The target is a heavy-metal-associated domain-containing protein from Arenibacter.

Target sequence: MWAVAKIQHLKTDADRLKIIRNLNRILDIRVVDVDVLEGKLFFRYKNSFAFEQAKRELYRIGYPMITYTRSGEPNESTDQSYWT

Starting antibody Fv, numbered sequentially along each chain: VH: EVQLQQPGPVLVKPGPSVKISCKASGFPFTKYAIHWVKQSHGKSLEWIGLVYPGSGSTYYNQQFKGKATLTVDTSSSTAYMDLNSLTSEDSAVYYCTRNPFANSDFAVWGTGTTVTVSS VL: QIVLTQSPALMAASPGEKVTITCSVSSSDDLWSIHWYQQKSETSPKPWIYGDSNLASGVPVRFSGSGSGTSYSLTISSMEAEDAATYYCQQGDVYSSTFGGGTKLEIK

Structure prediction before any mutation:
């Protein structure tokens, strides 16, 4: 399963590497690419629990998901975690 | 124009090291990983490793750990690869590349540097 | 680690023939997409197809890319002499990359 997420505060190489390092610690996550120019994160996840772990970790480290698209979902979703 | 410029062919003896440059132009150097690839004569492409230019962080193919060292100079927008302990098996063309793997952009390849290690 | 296996390793085609080159993937669970490169003698590989199916700038429309799961292909709808080259598939992530072994395509 794959996801593409727009990430808040993703602007520099330091931001990219912090995201990669922290998401790589999640067993069922593989980060494929981080596009600093568009602020986008491209990753694979094995199950919904892993996806939610990635979302929570990104929020914790200060790079919350704004919107995301996942495999098998026809439409872009808004991450309500921003509302806190 | 997006470019990765590498030096022309080099001829070296077994034993010492060689350092190959990769000068980037036409794009924001610190926003892309720089990869290095080996191509031996008539053979497939082998991935050596990558460097993230902003931090200098590196990741290597296990087969090239201890053989290759990847560095950057952000002030000159130049990546470097150092190959140590040269043998005839190191004779190849070496490329640097800008390689995004998402669907958002295409790869850019350097001009290639032929290294010939002769006894 | 994802292994890419290209087939055939070598083939020839007459002008006007349809050509299909295959890239098989050892595991699709971690795969994002496949990229293709064209390499002619004594030159750098050139981006040809990216993100499975998108043509790089200047690539003729007779080329197409397709695939899913563990099987991906590059197709030439009608072979031309200038299409004789070696074609490589690639995948990667933020830490690593792998290449297929290449397919050498010759003109008959």
């Amino acid at each position: 399963m794959w996801a593409v997420a727009k990430i808040q505060h993703l602007k520099t190489d330091a931001d990219r590497l912090k995201i990669i390092r922290n998401l790589n610690r999640i067993l069922d996550i593989r980060v494929v690419d981080v596009d600093v120019l568009e602020g986008k994160l491209f990753f694979r996840y094995k199950n919904s629990f892993a996806f939610e772990q990635a979302k929570r970790e990104l929020y914790r480290i200060g790079y919350p998901m704004i919107t995301y698209t996942r495999s098998g979902e026809p439409n872009e979703s808004t991450d309500q975690s921003y509302w806190t | 124009e997006v470019q990765l410029q590498q030096p022309g062919p080099v001829l070296v003896k077994p034993g010492p090291s060689v350092k190959i440059s990769c000068k980037a132009s036409g794009f924001p150097f610190t926003k892309y990983a720089i990869h290095w690839v080996k191509q031996s004569h008539g053979k497939s492409l082998e991935w050596i490793g990558l460097v993230y230019p902003g931090s200098g962080s590196t990741y290597y193919n296990q087969q090239f750990k201890g053989k290759a060292t990847l560095t950057v100079d952000t002030s000159s927008s130049t990546a470097y690869m150092d190959l140590n302990s040269l043998t005839s098996e190191d004779s190849a063309v070496y490329y640097c590349t800008r390689n995004p793997f998402a669907n958002s952009d295409f790869a850019v390849w350097g001009t290639g540097t032929t290294v010939t290690v002769s006894s | 680690q994802i292994v890419l296996t290209q087939s055939p390793a070598l083939m020839a085609a007459s002008p006007g023939e349809k050509v299909t080159i295959t890239c098989s993937v050892s595991s699709s669970d971690d795969l994002w997409s496949i990229h293709w490169y064209q390499q002619k003698s004594e030159t750098s590989p050139k981006p040809w197809i990216y993100g499975d199916s998108n043509l790089a700038s200047g690539v003729p429309v007779r080329f197409s890319g397709s695939g899913s799961g563990t099987s991906y292909s590059l197709t030439i709808s009608s072979m031309e002499a200038e299409d004789a080259a070696t074609y490589y598939c690639q995948q990667g992530d933020v830490y690593s990359s792998t290449f297929g072994g290449g397919t050498k395509l010759e003109i008959k």

All structures and binding outcomes here were predicted by computer, and none was measured.

The first variant changed VH tyrosine 32 to tryptophan in CDR-H1, and predicted affinity decreased sharply. The tyrosine had rested against Leu37 in a target loop. With tryptophan, the complex could not be modelled reliably, which suggests that this spot had too little room for the larger ring.

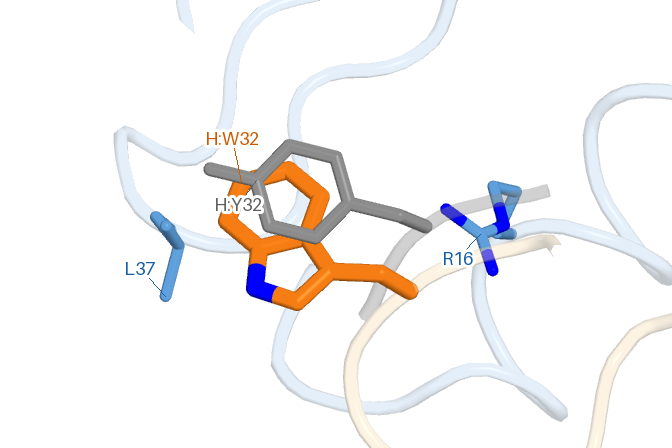
VH tyrosine 32 to tryptophan, overlaid on the baseline pose near target Arg16 and Leu37, with the old side chain gray, the new one orange and target residues blue. In every panel, a dashed line is a polar contact in that particular model; the description keeps to bonds found in a majority of the models.

Next, VH lysine 31 to phenylalanine was paired with VL aspartate 93 to glycine. The pair was computed to be highly unfavorable. The lysine had hydrogen-bonded to the backbone of target Lys11, made a backbone hydrogen bond to Arg16, and lain against Val36 and Leu37. The aspartate, in CDR-L3, had touched target Val32 and formed a salt bridge with Arg30. Neither new side chain could supply the same polar interactions, and no clear binding mode emerged, but the blame could not be divided.

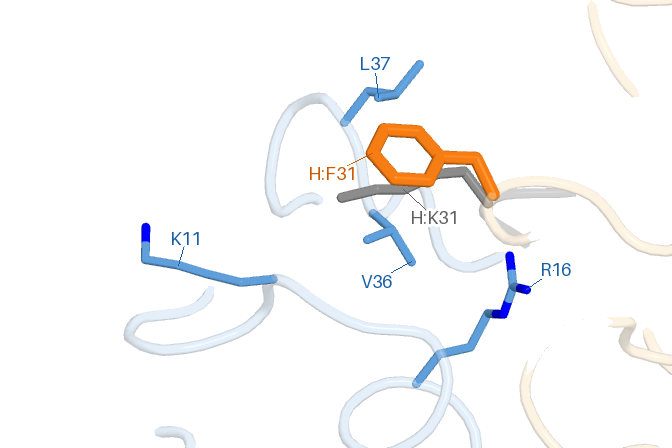
VH lysine 31 to phenylalanine, overlaid on the baseline pose beside target Lys11, Arg16, Val36 and Leu37.

VL valine 94 to isoleucine was expected to hurt binding badly. The valine sat among target Ile20, Val31 and Asp33, with its main chain hydrogen-bonded to that of Val32. Isoleucine adds only one carbon, yet the docking became uncertain, implying a snug fit between the target's helix and strand.

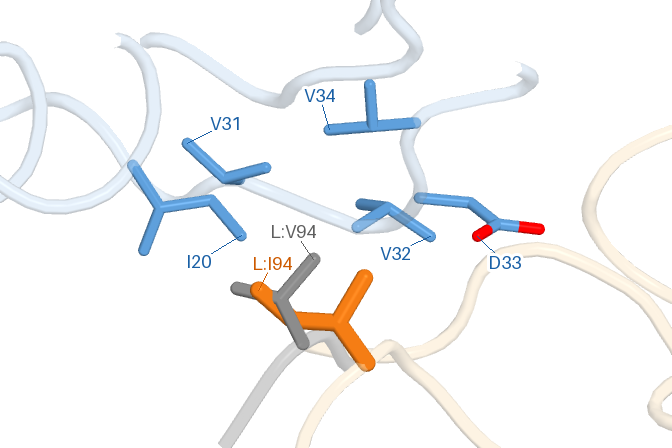
VL valine 94 to isoleucine, with target Ile20 and Val31 through Val34.

With VL glycine 92 to proline, the antibody was expected to be a much weaker binder. The glycine only grazed target Arg30 and Val32, so lost contact hardly explained why no dependable pose was found. Proline restricts the backbone and may have distorted the loop carrying VL Asp93 and Val94.

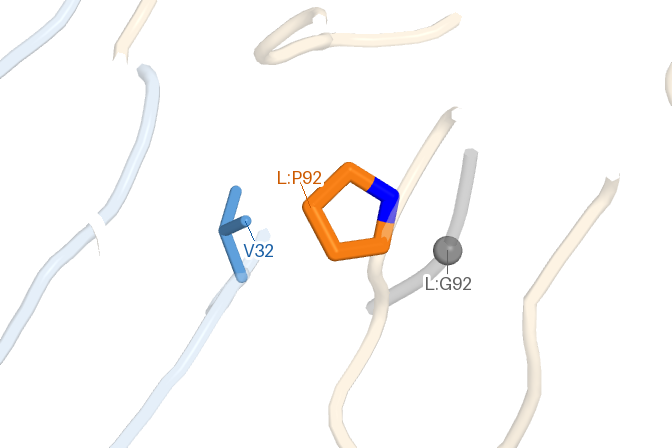
VL glycine 92 to proline, near target Val32.

Changing VH tyrosine 52 to asparagine in CDR-H2 lowered predicted affinity steeply. The ring had covered Arg16 and Leu17 on the target helix. A short amide offers far less surface to these long side chains, probably the reason the model could no longer place the antibody with confidence.

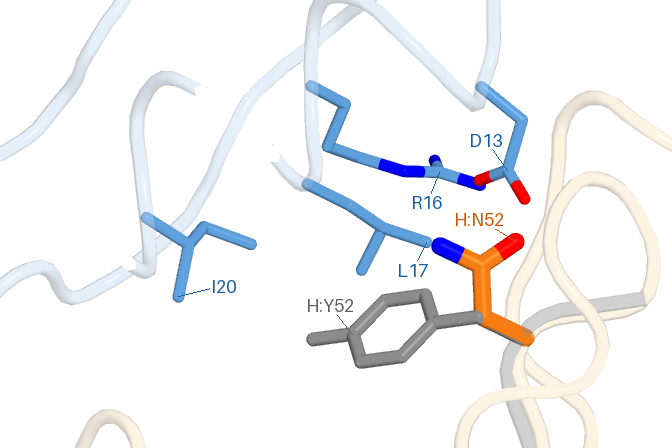
VH tyrosine 52 to asparagine, overlaid on the baseline pose by target Asp13, Arg16, Leu17 and Ile20.

The neighboring replacement, VH proline 53 to tyrosine, was computed to be strongly unfavorable. Proline had brushed target Asp13, while tyrosine found no consistent partner. VH Gly54 lost its backbone hydrogen bond to Asp13, and VH Ala102 no longer leaned on target Asp33. The proline may therefore have mattered mainly for shaping its loop.

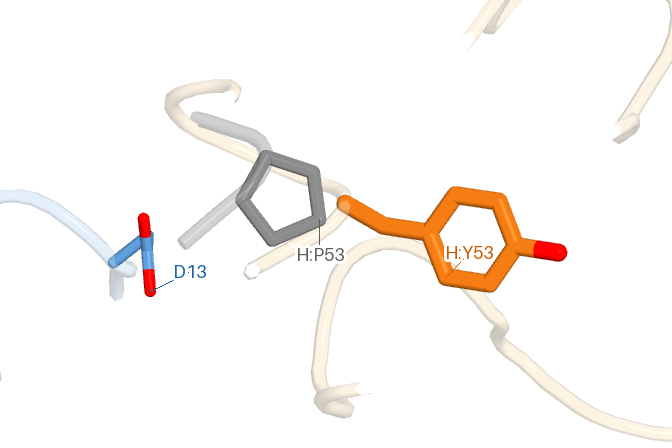
VH proline 53 to tyrosine, near target Asp13.

VL leucine 31 to threonine, together with VL aspartate 93 to serine, brought a large decrease in predicted affinity. The leucine, in CDR-L1, had made a backbone hydrogen bond to target Arg44, and the aspartate had paired with Arg30. The variant had no well-defined pose. Serine cannot form a salt bridge, though the threonine may also have contributed.

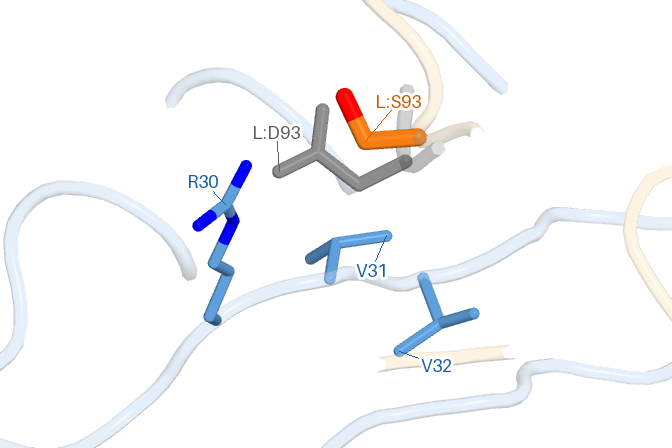
VL aspartate 93 to serine, with target Arg30, Val31 and Val32.

A variant combining VH lysine 31 to glutamate with VH proline 53 to isoleucine was expected to bind far more weakly. Glutamate reversed the charge beside target Val36 and Leu37 and could not donate the lysine's hydrogen bond to the Lys11 backbone. Isoleucine removed the proline's constraint near target Asp13. Either could have left the complex as poorly determined as it was.

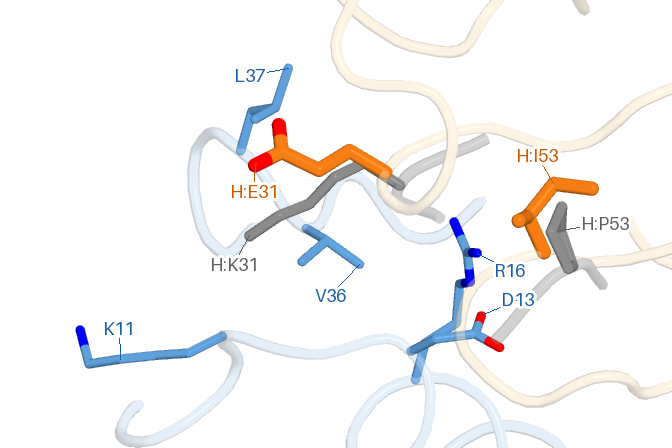
VH lysine 31 to glutamate and proline 53 to isoleucine, overlaid on the baseline pose with target Lys11, Asp13, Arg16, Val36 and Leu37.

VH lysine 31 to asparagine came with VL aspartate 30 to proline, and predicted affinity increased. Asparagine gave up the bond to target Lys11 but kept the backbone hydrogen bond to Arg16 and the contacts with Val36 and Leu37. The aspartate had lain against target Arg30 and bonded to it through the backbone, whereas the proline's backbone bonded to Arg44. VL Asp29 lost its own bond to Arg44, and VL Asp93 lost contact with target Val32. These exchanges did not obviously account for the gain, although proline may have steadied CDR-L1. Both replacements entered the baseline, with neither separately credited.

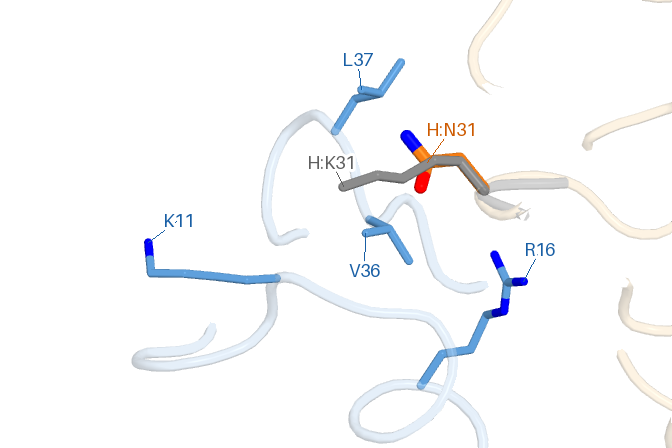
VH lysine 31 to asparagine, with target Lys11, Arg16, Val36 and Leu37.

On this baseline, VH tyrosine 52 to serine was expected to hurt severely. The ring's contact with target Arg16 and Leu17 was removed, and the binding mode became unclear. Serine, like asparagine, is small and polar, so the helix appeared to need a broad side chain here.

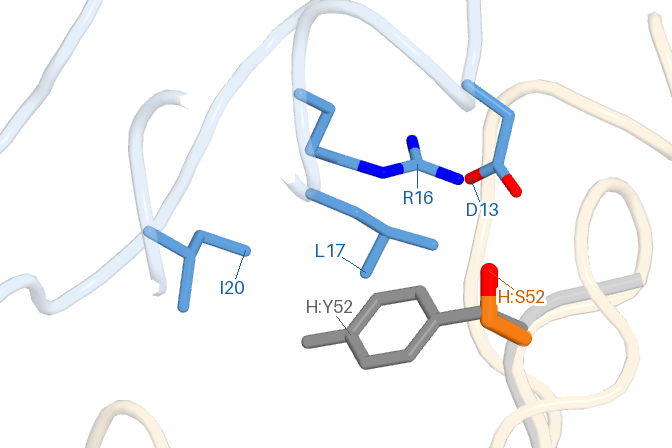
VH tyrosine 52 to serine, overlaid on the baseline pose by target Asp13, Arg16, Leu17 and Ile20.

VL proline 30 to serine was computed to be very unfavorable. The backbone hydrogen bond to target Arg44 disappeared, leaving serine only marginally in contact with Arg44 and Lys46. Arg44 instead gained a backbone hydrogen bond with VL Trp32 and a salt bridge with VL Asp52, while VH Tyr32 and Tyr52 lost target Leu37 and Leu17, respectively. The new polar contacts evidently did not compensate, consistent with proline holding a useful loop shape.

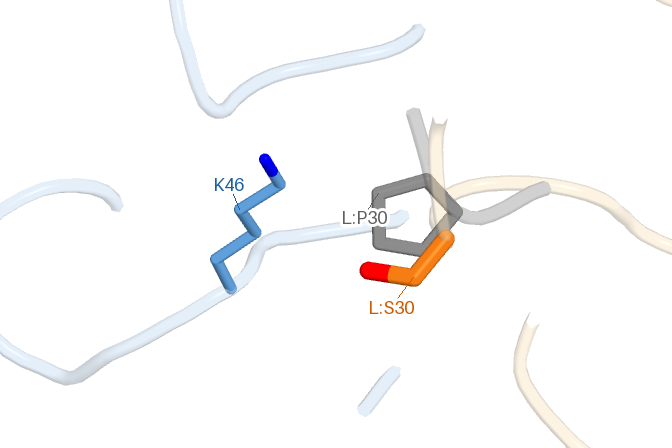
VL proline 30 to serine near target Lys46, with the baseline binder overlaid on the new pose.

VL tyrosine 95 to isoleucine was expected to give a stronger binder. Tyrosine had pressed against Ile20 and Asn24 of the target helix, which isoleucine only skimmed. VH Tyr52, however, now reached target Ile20 and VH Ser57 met Leu17, while VH Pro28 lost Leu37. The smaller side chain may have let the helix settle against CDR-H2. This variant became the baseline.

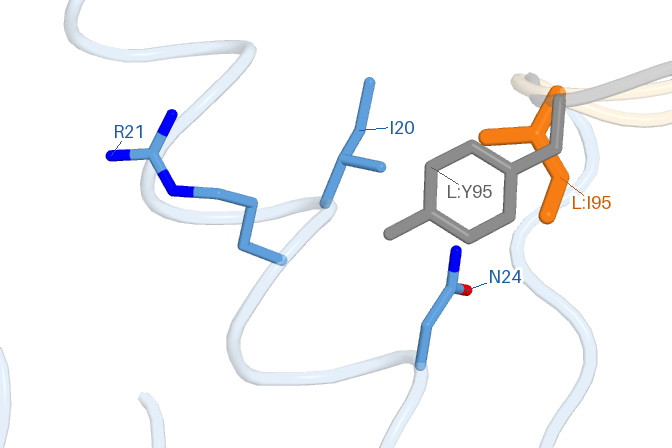
VL tyrosine 95 to isoleucine, with target Ile20, Arg21 and Asn24.

Predicted affinity fell heavily when VH serine 55 to isoleucine accompanied VL valine 94 to methionine. The serine had made a backbone hydrogen bond to target Asp13. The valine was nestled among target Ile20, Val31 and Asp33, its main chain now bonded to Val31. No trustworthy pose resulted. Crowding at VL position 94 would fit the earlier isoleucine result, but the VH replacement could also have been responsible.

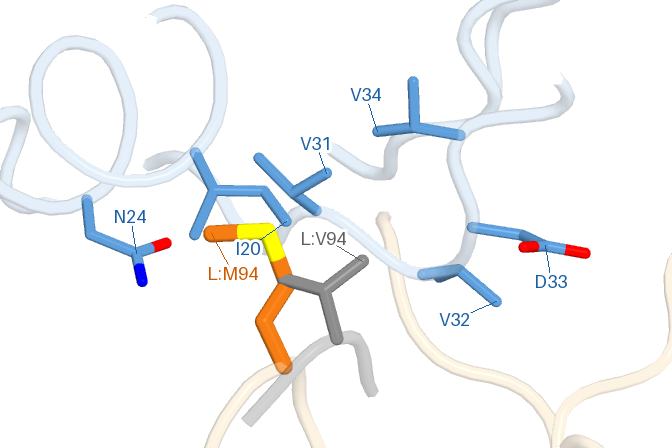
VL valine 94 to methionine, overlaid on the baseline pose with target Ile20, Asn24 and Val31 through Val34.

VL aspartate 93 to alanine was computed to be markedly unfavorable. It removed the salt bridge to target Arg30, and the antibody's placement became doubtful. Unlike the glycine and serine replacements, this one was made alone, supporting the inference that the carboxylate was an anchor.

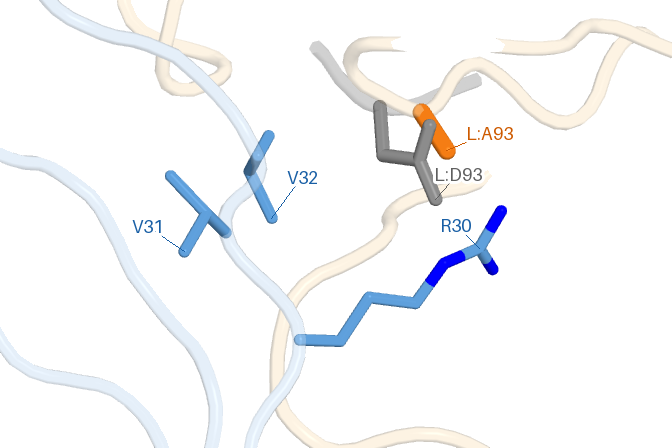
VL aspartate 93 to alanine, overlaid on the baseline pose by target Arg30, Val31 and Val32.

VL leucine 31 to histidine was expected to weaken binding greatly. In this baseline, leucine lay among target Asp28, Arg30, Arg44, Tyr45 and Lys46. Histidine instead made a backbone hydrogen bond to Arg44, and the pose shifted. VL Val94 gained a main-chain bond with target Val32, but VL Asp29 lost its salt bridge to Lys46. A flat, polar ring probably suited this niche less well than leucine.

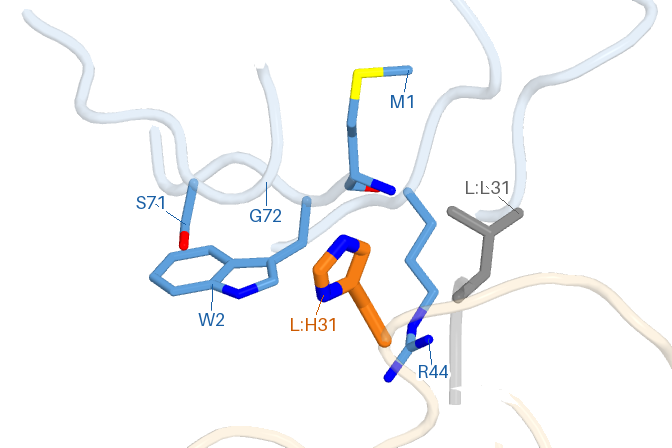
VL leucine 31 to histidine near target Met1, Trp2 and Arg44, with the baseline binder overlaid on the new pose.

The best design carried VH Asn31, VL Pro30 and VL Ile95. Its interface was modelled with confidence, and it was predicted to bind far more strongly than the starting antibody.

Final sequences: VH: EVQLQQPGPVLVKPGPSVKISCKASGFPFTNYAIHWVKQSHGKSLEWIGLVYPGSGSTYYNQQFKGKATLTVDTSSSTAYMDLNSLTSEDSAVYYCTRNPFANSDFAVWGTGTTVTVSS VL: QIVLTQSPALMAASPGEKVTITCSVSSSDPLWSIHWYQQKSETSPKPWIYGDSNLASGVPVRFSGSGSGTSYSLTISSMEAEDAATYYCQQGDVISSTFGGGTKLEIK

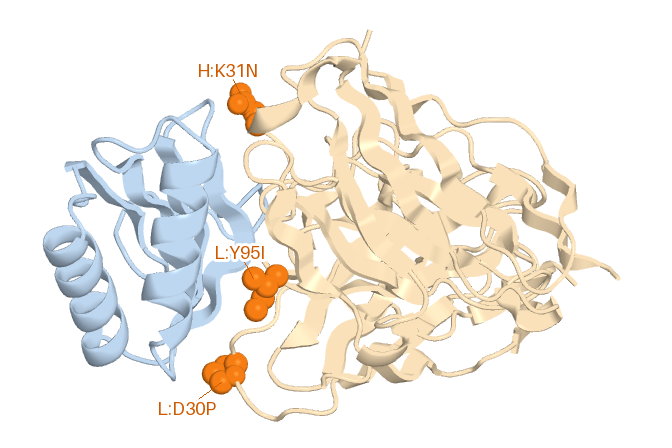
The final complex, with the target pale blue, the binder pale orange and side chains that differ from the start as orange spheres.

The predictions favor a binder that holds the target's helix and strands together. On the helix, they favor a broad aromatic at VH 52 across Arg16, Leu17 and Ile20, flanked by backbone hydrogen bonds from VH 30 and 31 to Arg16 and from VH 54 and 55 to Asp13. Along the strands, they favor aspartate at VL 93 opposite Arg30, a compact valine at VL 94, and leucine at VL 31 beside Arg44 and Lys46, with VH Ala102 against Asp33 and Phe42. Isoleucine is preferred to tyrosine at VL 95, while VL Pro30, VL Gly92 and VH Pro53 appear to preserve useful loop shapes. The changes to avoid are added bulk at VH 32 or VL 94, small polar residues at VH 52, histidine at VL 31, and loss of the charge that pairs with target Arg30.